# Mutating a nanobody at its interface with an ArsC family regulator

The starting design is a 118-residue nanobody set against a largely helical face of its target, a bacterial ArsC family transcriptional regulator.

Target sequence: MSKVQILSYSGCSTCKKALKWLGERGVDVAVRPIVDEPPTAEELARWIPASGLPVRRWLNTSGQSYRALGKARVDAASDAEVARWLTEDGKLVKRPVLVKGSRVLVGFREDDYAALFG

Starting nanobody: QVQLQESGGGLVQPGGSLRLSCAASGSTSSIYAMGWYRQVPGKERELVATIFSDGITNFADSARGRFTISRGNAKNTVYLQMNNLKPEDTAVYYCWSRTVEDLFAYTWGQGTQVTVSS

Folding the sequences together gives this model.
Amino acid sequence: MSKVQILSYSGCSTCKKALKWLGERGVDVAVRPIVDEPPTAEELARWIPASGLPVRRWLNTSGQSYRALGKARVDAASDAEVARWLTEDGKLVKRPVLVKGSRVLVGFREDDYAALFG
Amino acid sequence: QVQLQESGGGLVQPGGSLRLSCAASGSTSSIYAMGWYRQVPGKERELVATIFSDGITNFADSARGRFTISRGNAKNTVYLQMNNLKPEDTAVYYCWSRTVEDLFAYTWGQGTQVTVSS
Repeated sequence: MSKVQILSYSGCSTCKKALKWLGERGVDVAVRPIVDEPPTAEELARWIPASGLPVRRWLNTSGQSYRALGKARVDAASDAEVARWLTEDGKLVKRPVLVKGSRVLVGFREDDYAALFG
Repeated sequence: QVQLQESGGGLVQPGGSLRLSCAASGSTSSIYAMGWYRQVPGKERELVATIFSDGITNFADSARGRFTISRGNAKNTVYLQMNNLKPEDTAVYYCWSRTVEDLFAYTWGQGTQVTVSS
């Protein structure tokens, strides 16, 4: 069984691109619906360092959940507060999120996927 | 509650090596992760490496294959072995820790300068 999972949203064009790329290369991936099953706190505690990104780079800045928070509130929040918001509302999480062992990719960049699966 | 002290920074030629140390003191029993960030002046801190209490490690792509992270015998000291150093590795390197009481809150050290220059 492959240990690759992808947190995805069905209406997300970037997620479709990532799934297409993976499918063309025969990667067996478990699809996790990011809104219904957002990352848990324990997962984010491991995944944020594994991604190499600050937690604010995990935010989906184009969605209604982000707009409801507002830039000012996000800018004033602690890293811990932002992480908790991500566990509470999967719409806030930038997608897709790919998890392969101890490696985590946020969003879709073909070069990053090629380097990981390569 | 936890105090961190970095050491081992300095000036090194391209291709050289350095070993950074971070000693944790205070209420260290609840530390679940330690690691290193680095910061070039005027830029955001960049995660370099993480070691978890169970021994799992993570690295940024820029560090993977060149750097290793390990824990000392007392387990309150963490080392970053940096090999094949490049001018772009020049930065202030900050040790950090996180405890189980707040999975997302960082404690930061004071920083140690690494300069890679001919």

All structures here, and all verdicts on whether a mutation strengthens, weakens or maintains binding, are computed rather than measured. Residues are numbered sequentially along each chain, without an antibody numbering scheme.

In the binder's CDR3 loop, F104 lies against target A41, L44, A45, A80 and A83, while L103 touches target A41 and D102 forms a salt bridge with target R84. In CDR1, Y32 rests on target A45. In CDR2, F52 covers target R46 and P49, D54 pairs with the same arginine, and N58 touches target A50 and hydrogen-bonds to the backbone of target S102. Binder T50 and L47 both meet target P49, and L47 also reaches target G52. The binder's framework offers both D61 and the like-charged R64 to target R103.

Each step mutates the working design, meaning the best binder so far, and is compared with it.

## Step 1: N58->R

N58->R, applied to CDR2, yields a binder predicted to be looser. The asparagine touches target A50 and bonds to the backbone of target S102, whereas the mutant cannot be placed reliably. One possible reason is that it adds positive charge near target R103, which already has binder R64 close by.

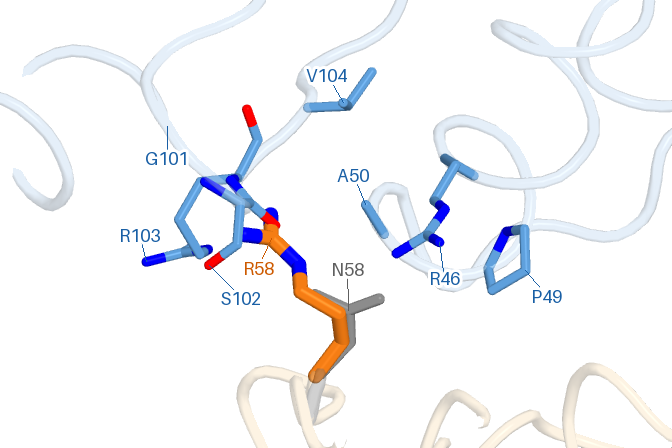
Close-up of N58->R laid onto the earlier pose, with the old side chain gray, the new one orange and target residues, including A50, S102 and R103, blue. Only one of the repeated predictions is pictured each time, with dashes for its possible hydrogen bonds; the text goes by what most predictions agree on, which may be fewer bonds.

## Step 2: F52->L

If the binder undergoes F52->L, its complex with the target is expected to form less readily. The CDR2 ring lies on target R46 and P49, and no dependable pose emerges without it. Leucine is hydrophobic too, but a flat aromatic face probably suits arginine and proline better than a branched chain.

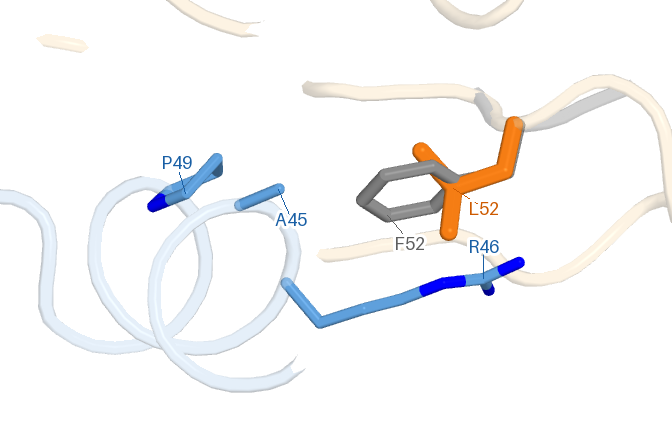
F52->L laid onto the earlier pose, beside target A45, R46 and P49.

## Step 3: D102->I + L103->V

The D102->I + L103->V mutant is predicted to bind less avidly than the working design. Its placement is uncertain, but isoleucine cannot keep the CDR3 salt bridge to target R84, and the shorter valine may fail to reach target A41. Either mutation could be responsible.

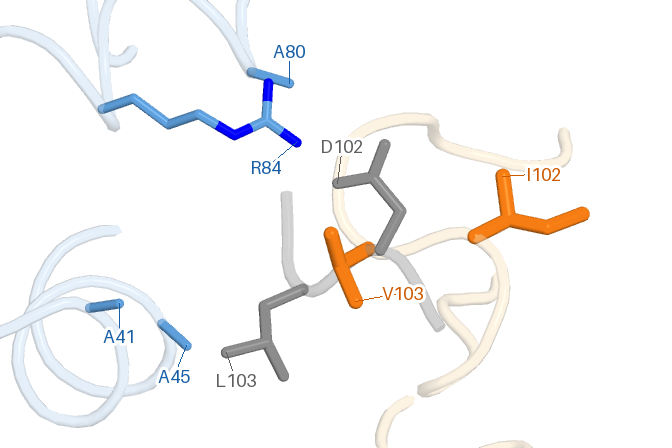
D102->I + L103->V laid onto the earlier pose, with target A41, A45, A80 and R84.

## Step 4: F104->E

F104->E registers as a computed regression from the working design. The CDR3 phenylalanine occupies the nonpolar patch around target L44, A80 and A83, and the mutant has no convincing pose. A carboxylate there would presumably give up its water without finding a polar partner.

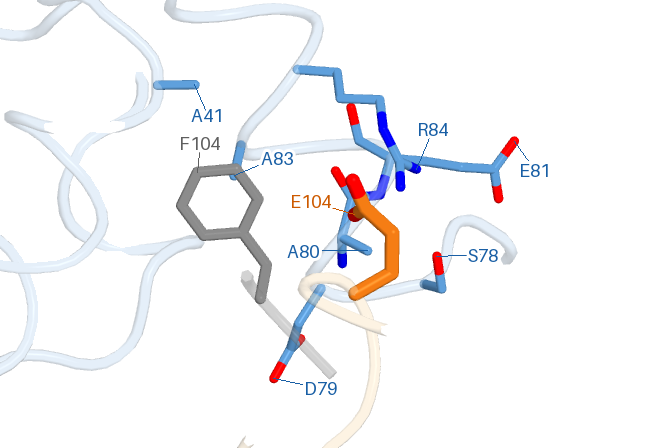
F104->E laid onto the earlier pose, near target A41, A80, A83 and R84.

## Step 5: F52->W

Given F52->W, binding is expected to diminish. Tryptophan keeps an aromatic face for target R46 and P49, yet the mutant's binding geometry is unresolved. The fused rings may be too broad for this spot. The starting nanobody is still the working design.

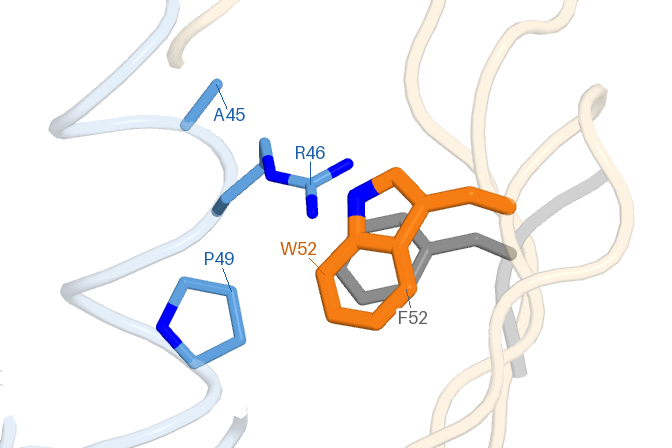
F52->W beside target A45, R46 and P49.

## Step 6: Y32->W

Y32->W, applied to CDR1, yields a binder predicted to be far tighter. Where tyrosine rests only on target A45, tryptophan spreads across target E42, A45 and R46 and hydrogen-bonds to E42. The indole likely gains by combining a wide surface with an NH donor suited to a carboxylate.

Elsewhere, binder F104 picks up target T87, and binder N58 loses its bond to the backbone of target S102. W32 is carried forward.

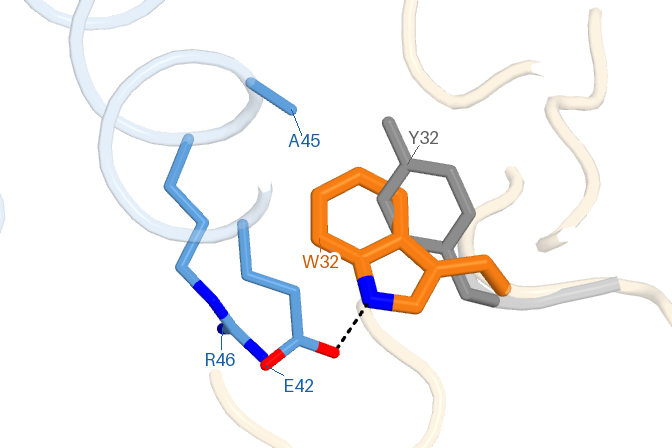
Y32->W with target E42, A45 and R46, the old binder laid onto the new pose.

## Step 7: R98->A

With R98->A, the complex is predicted to form less readily. In the working design this CDR3 arginine hydrogen-bonds to the backbone of target A45, while alanine makes no lasting contact. Binder W32 and L103 also lose their packing against target E42, which suggests that R98 helps hold its neighbours in position.

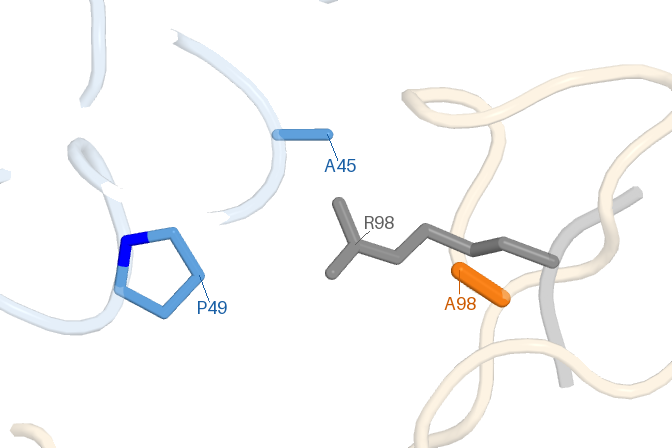
R98->A near target A45 and P49.

## Step 8: D54->E

The D54->E mutant is expected to bind less avidly than the working design. Both acids form a salt bridge from CDR2 to target R46, so the contacts do not explain the difference. The longer, more flexible glutamate may simply cost more to hold in place.

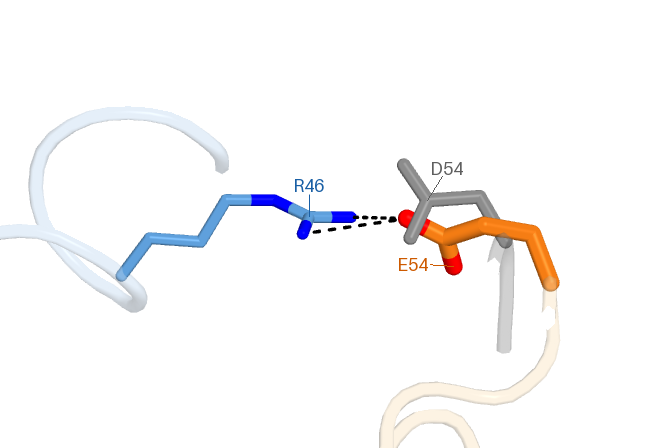
D54->E facing target R46.

## Step 9: I56->N + R98->L

I56->N + R98->L amounts to a large predicted regression. Beforehand, I56 in CDR2 only grazes target R46, and binder R98 bonds to the backbone of target A45. Afterwards, no trustworthy pose is found. Leucine's side chain cannot make that bond, but the share of the loss due to binder N56 is unknown.

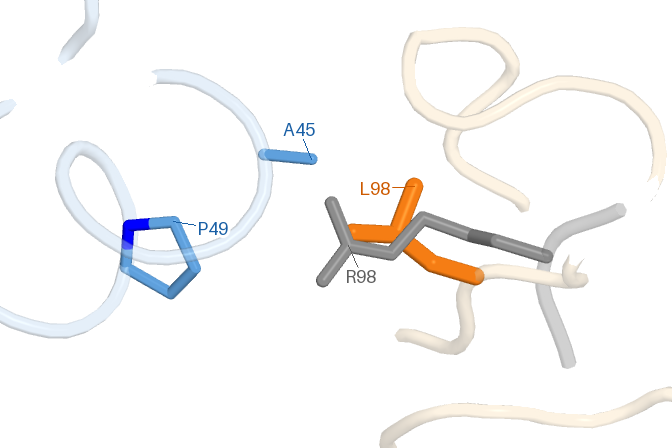
The R98->L mutation near target A45 and P49.

## Step 10: R98->H + F104->D

Given R98->H + F104->D, modelled binding is greatly diminished. The complex is too uncertain to show new contacts for either CDR3 residue. Histidine may be too short to reach the backbone of target A45, and aspartate would bring charge to the target's nonpolar patch. The two effects cannot be separated.

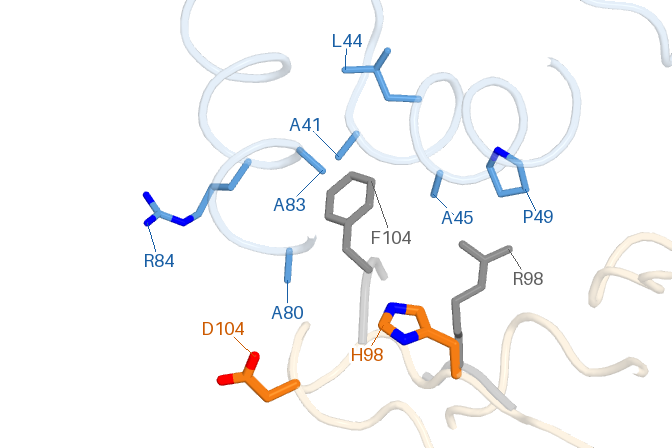
R98->H + F104->D laid onto the earlier pose, among target A41, L44, A45, P49, A80 and A83.

## Step 11: F104->L

F104->L yields a much looser binder in the prediction. The phenylalanine spans target A41, L44, A45, A80, A83 and T87, and the leucine mutant finds no clear seat. Hydrophobicity alone thus seems insufficient: a surface made mostly of small side chains may need the full reach of the ring.

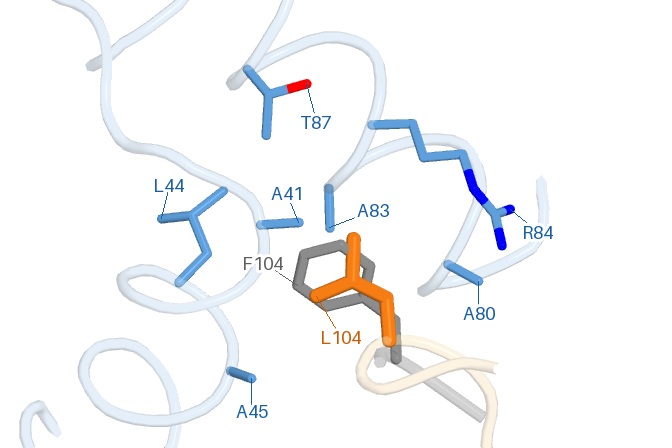
F104->L among target A41, L44, A45, A80, A83 and T87.

## Step 12: F52->L + I56->V

If the binder undergoes F52->L + I56->V, the complex is expected to form far less readily. Both mutations shrink CDR2 side chains beside target R46, which the ring covers and the isoleucine brushes, and the resulting pose is in doubt. F52->L is unfavorable alone in step 2, making it a plausible cause, though the valine may contribute.

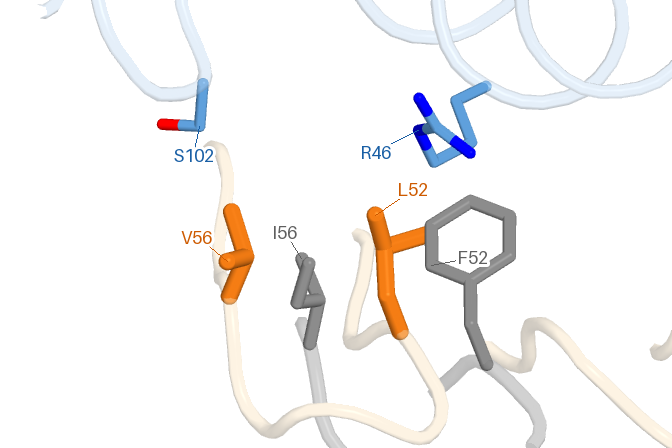
F52->L + I56->V with target R46 and S102.

## Step 13: F104->Y

The F104->Y mutant is predicted to bind much less avidly than the working design. Only a hydroxyl is added to the CDR3 ring, yet the binder can no longer be positioned with confidence. The patch around target L44 and A83 probably lacks room for that group, or a well-placed partner for it.

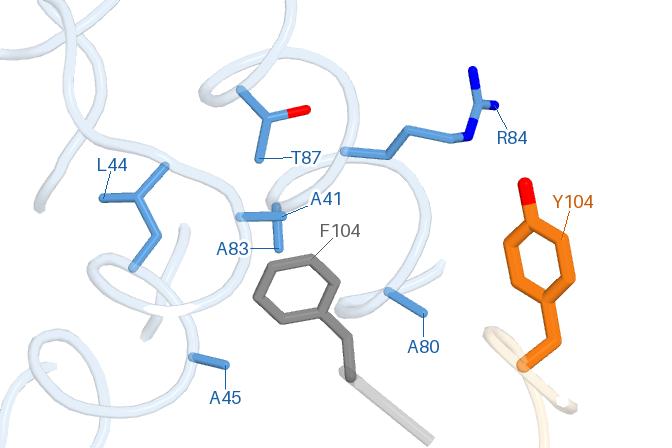
F104->Y laid onto the earlier pose, among target A41, L44, A45, A80, A83 and T87.

## Step 14: F52->Y + I56->T

F52->Y + I56->T registers as a computed improvement on the working design. Tyrosine preserves the ring's contact with target R46, and threonine turns a glancing touch on that arginine into a hydrogen bond. Nearby in CDR2, binder N58 gains a hydrogen bond to target S102.

Keeping a single aromatic ring while adding a polar partner plausibly suits arginine, which is both flat and rich in donors. Neither mutation is tested alone, so the credit belongs to the pair. Both join W32 in the working design.

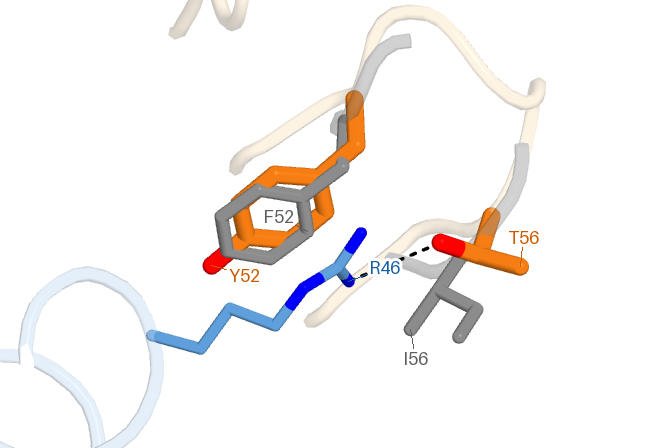
F52->Y + I56->T around target R46.

## Step 15: N58->A + L103->Y

Given N58->A + L103->Y, expected binding falls sharply. No reliable structure shows what the new residues do. Alanine cannot keep the side-chain hydrogen bond from CDR2 to target S102, and tyrosine may crowd target A41, E42 and A45, where the CDR3 leucine fits. Either or both could matter.

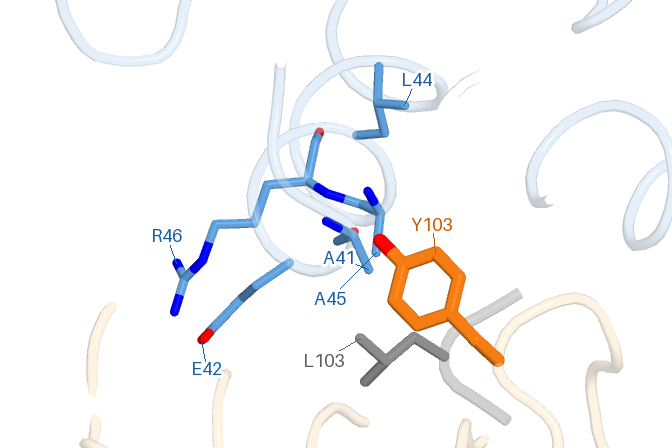
The L103->Y mutation laid onto the earlier pose, near target A41, E42 and A45.

## Step 16: W32->S + D54->K

W32->S + D54->K, applied to the working design, yields a far looser predicted binder. The mutant has no well-defined pose, and chemistry casts suspicion on both mutations. Serine gives up the broad CDR1 surface over target E42, A45 and R46, while lysine replaces the CDR2 salt bridge to target R46 with a likely repulsion.

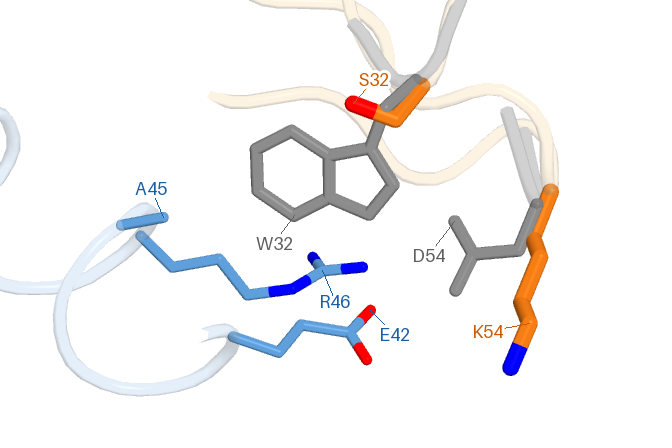
W32->S + D54->K laid onto the earlier pose, with target E42, A45 and R46.

## Step 17: N58->W

If the binder undergoes N58->W, its complex is predicted to form more readily. The CDR2 asparagine offers only a hydrogen bond to target S102. Tryptophan lies against target A50 and S102 and bonds to the backbone of the latter, and binder R64 gains its own hydrogen bond to that serine.

The arginine of step 1 is also large and can donate hydrogen bonds, so the advantage probably lies in a flat, uncharged donor. W58 is carried forward.

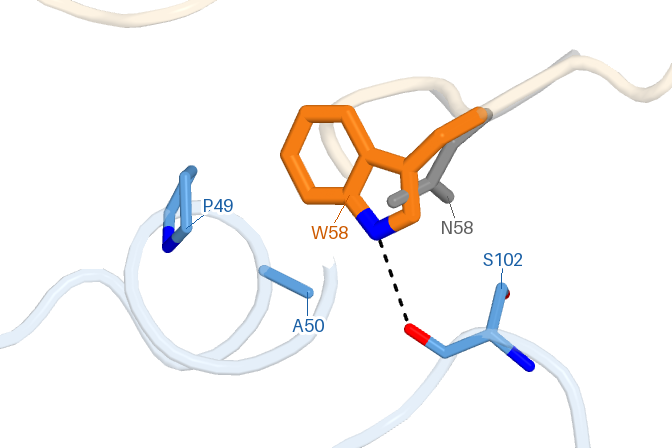
N58->W beside target P49, A50 and S102.

## Step 18: W32->E

The W32->E mutant is expected to bind less avidly than the working design. The CDR1 hydrogen bond to target E42 and the packing along that helix disappear, leaving a faint contact with target R46. Glutamate may also be repelled by target E42. Binder R98 gains some packing on target A45, apparently too little to compensate, and W32 stays.

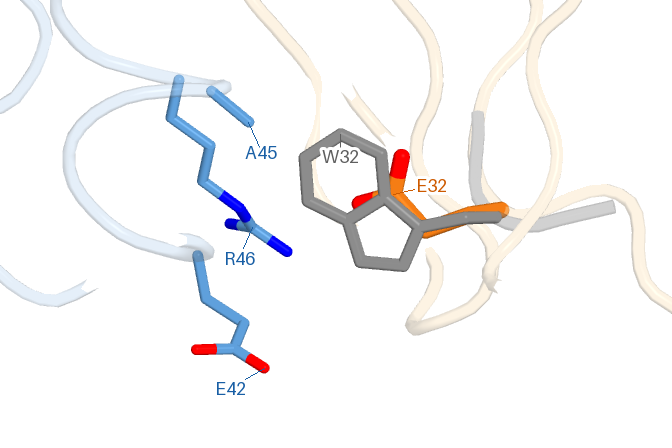
W32->E with target E42, A45 and R46.

## The resulting design

The best design overall carries Y32->W + F52->Y + I56->T + N58->W. It is predicted to bind far better than the starting nanobody, and its interface is modelled with confidence.

Final sequence: QVQLQESGGGLVQPGGSLRLSCAASGSTSSIWAMGWYRQVPGKERELVATIYSDGTTWFADSARGRFTISRGNAKNTVYLQMNNLKPEDTAVYYCWSRTVEDLFAYTWGQGTQVTVSS

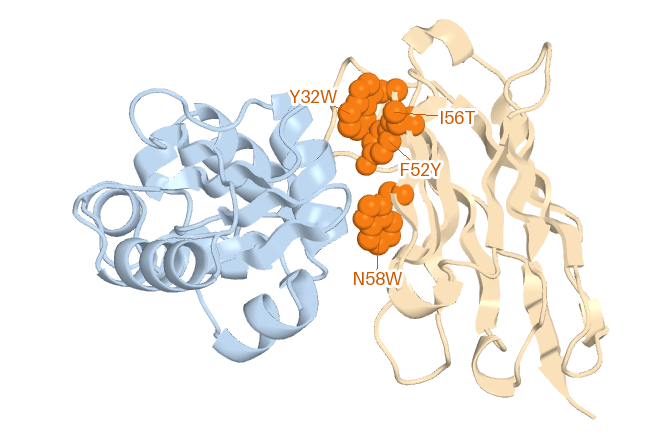
The whole final complex, with the target pale blue, the binder pale orange and the side chains that differ from the start as orange spheres.

## What this target wants from a binder

The predictions favor phenylalanine at binder position 104, against the mostly nonpolar patch of target A41, L44, A45, A80, A83 and T87. They favor tryptophan at binder positions 32 and 58, where each indole combines packing with a hydrogen bond, to target E42 and the backbone of target S102 respectively.

Target R46 appears best served by a cluster of binder residues: W32, a single aromatic ring at 52, aspartate at 54 and threonine at 56, the last supported only together with Y52. Arginine is preferred at binder position 98, where it reaches the backbone of target A45.

The favored design also keeps binder D102 paired with target R84, and binder L103 against target A41, E42 and A45, though these positions are mutated only in combinations. The framework contacts, including binder L47 with target P49 and binder D61 with target R103, persist but are untested.

On the binder, the predictions disfavor acids at 32 or 104, arginine at 58, leucine or tryptophan at 52, and the loss of R98. They also caution against seemingly conservative mutations: D54->E lowers predicted binding, and F104->L and F104->Y lower it greatly, which suggests that these sites select for length and shape as well as chemical class.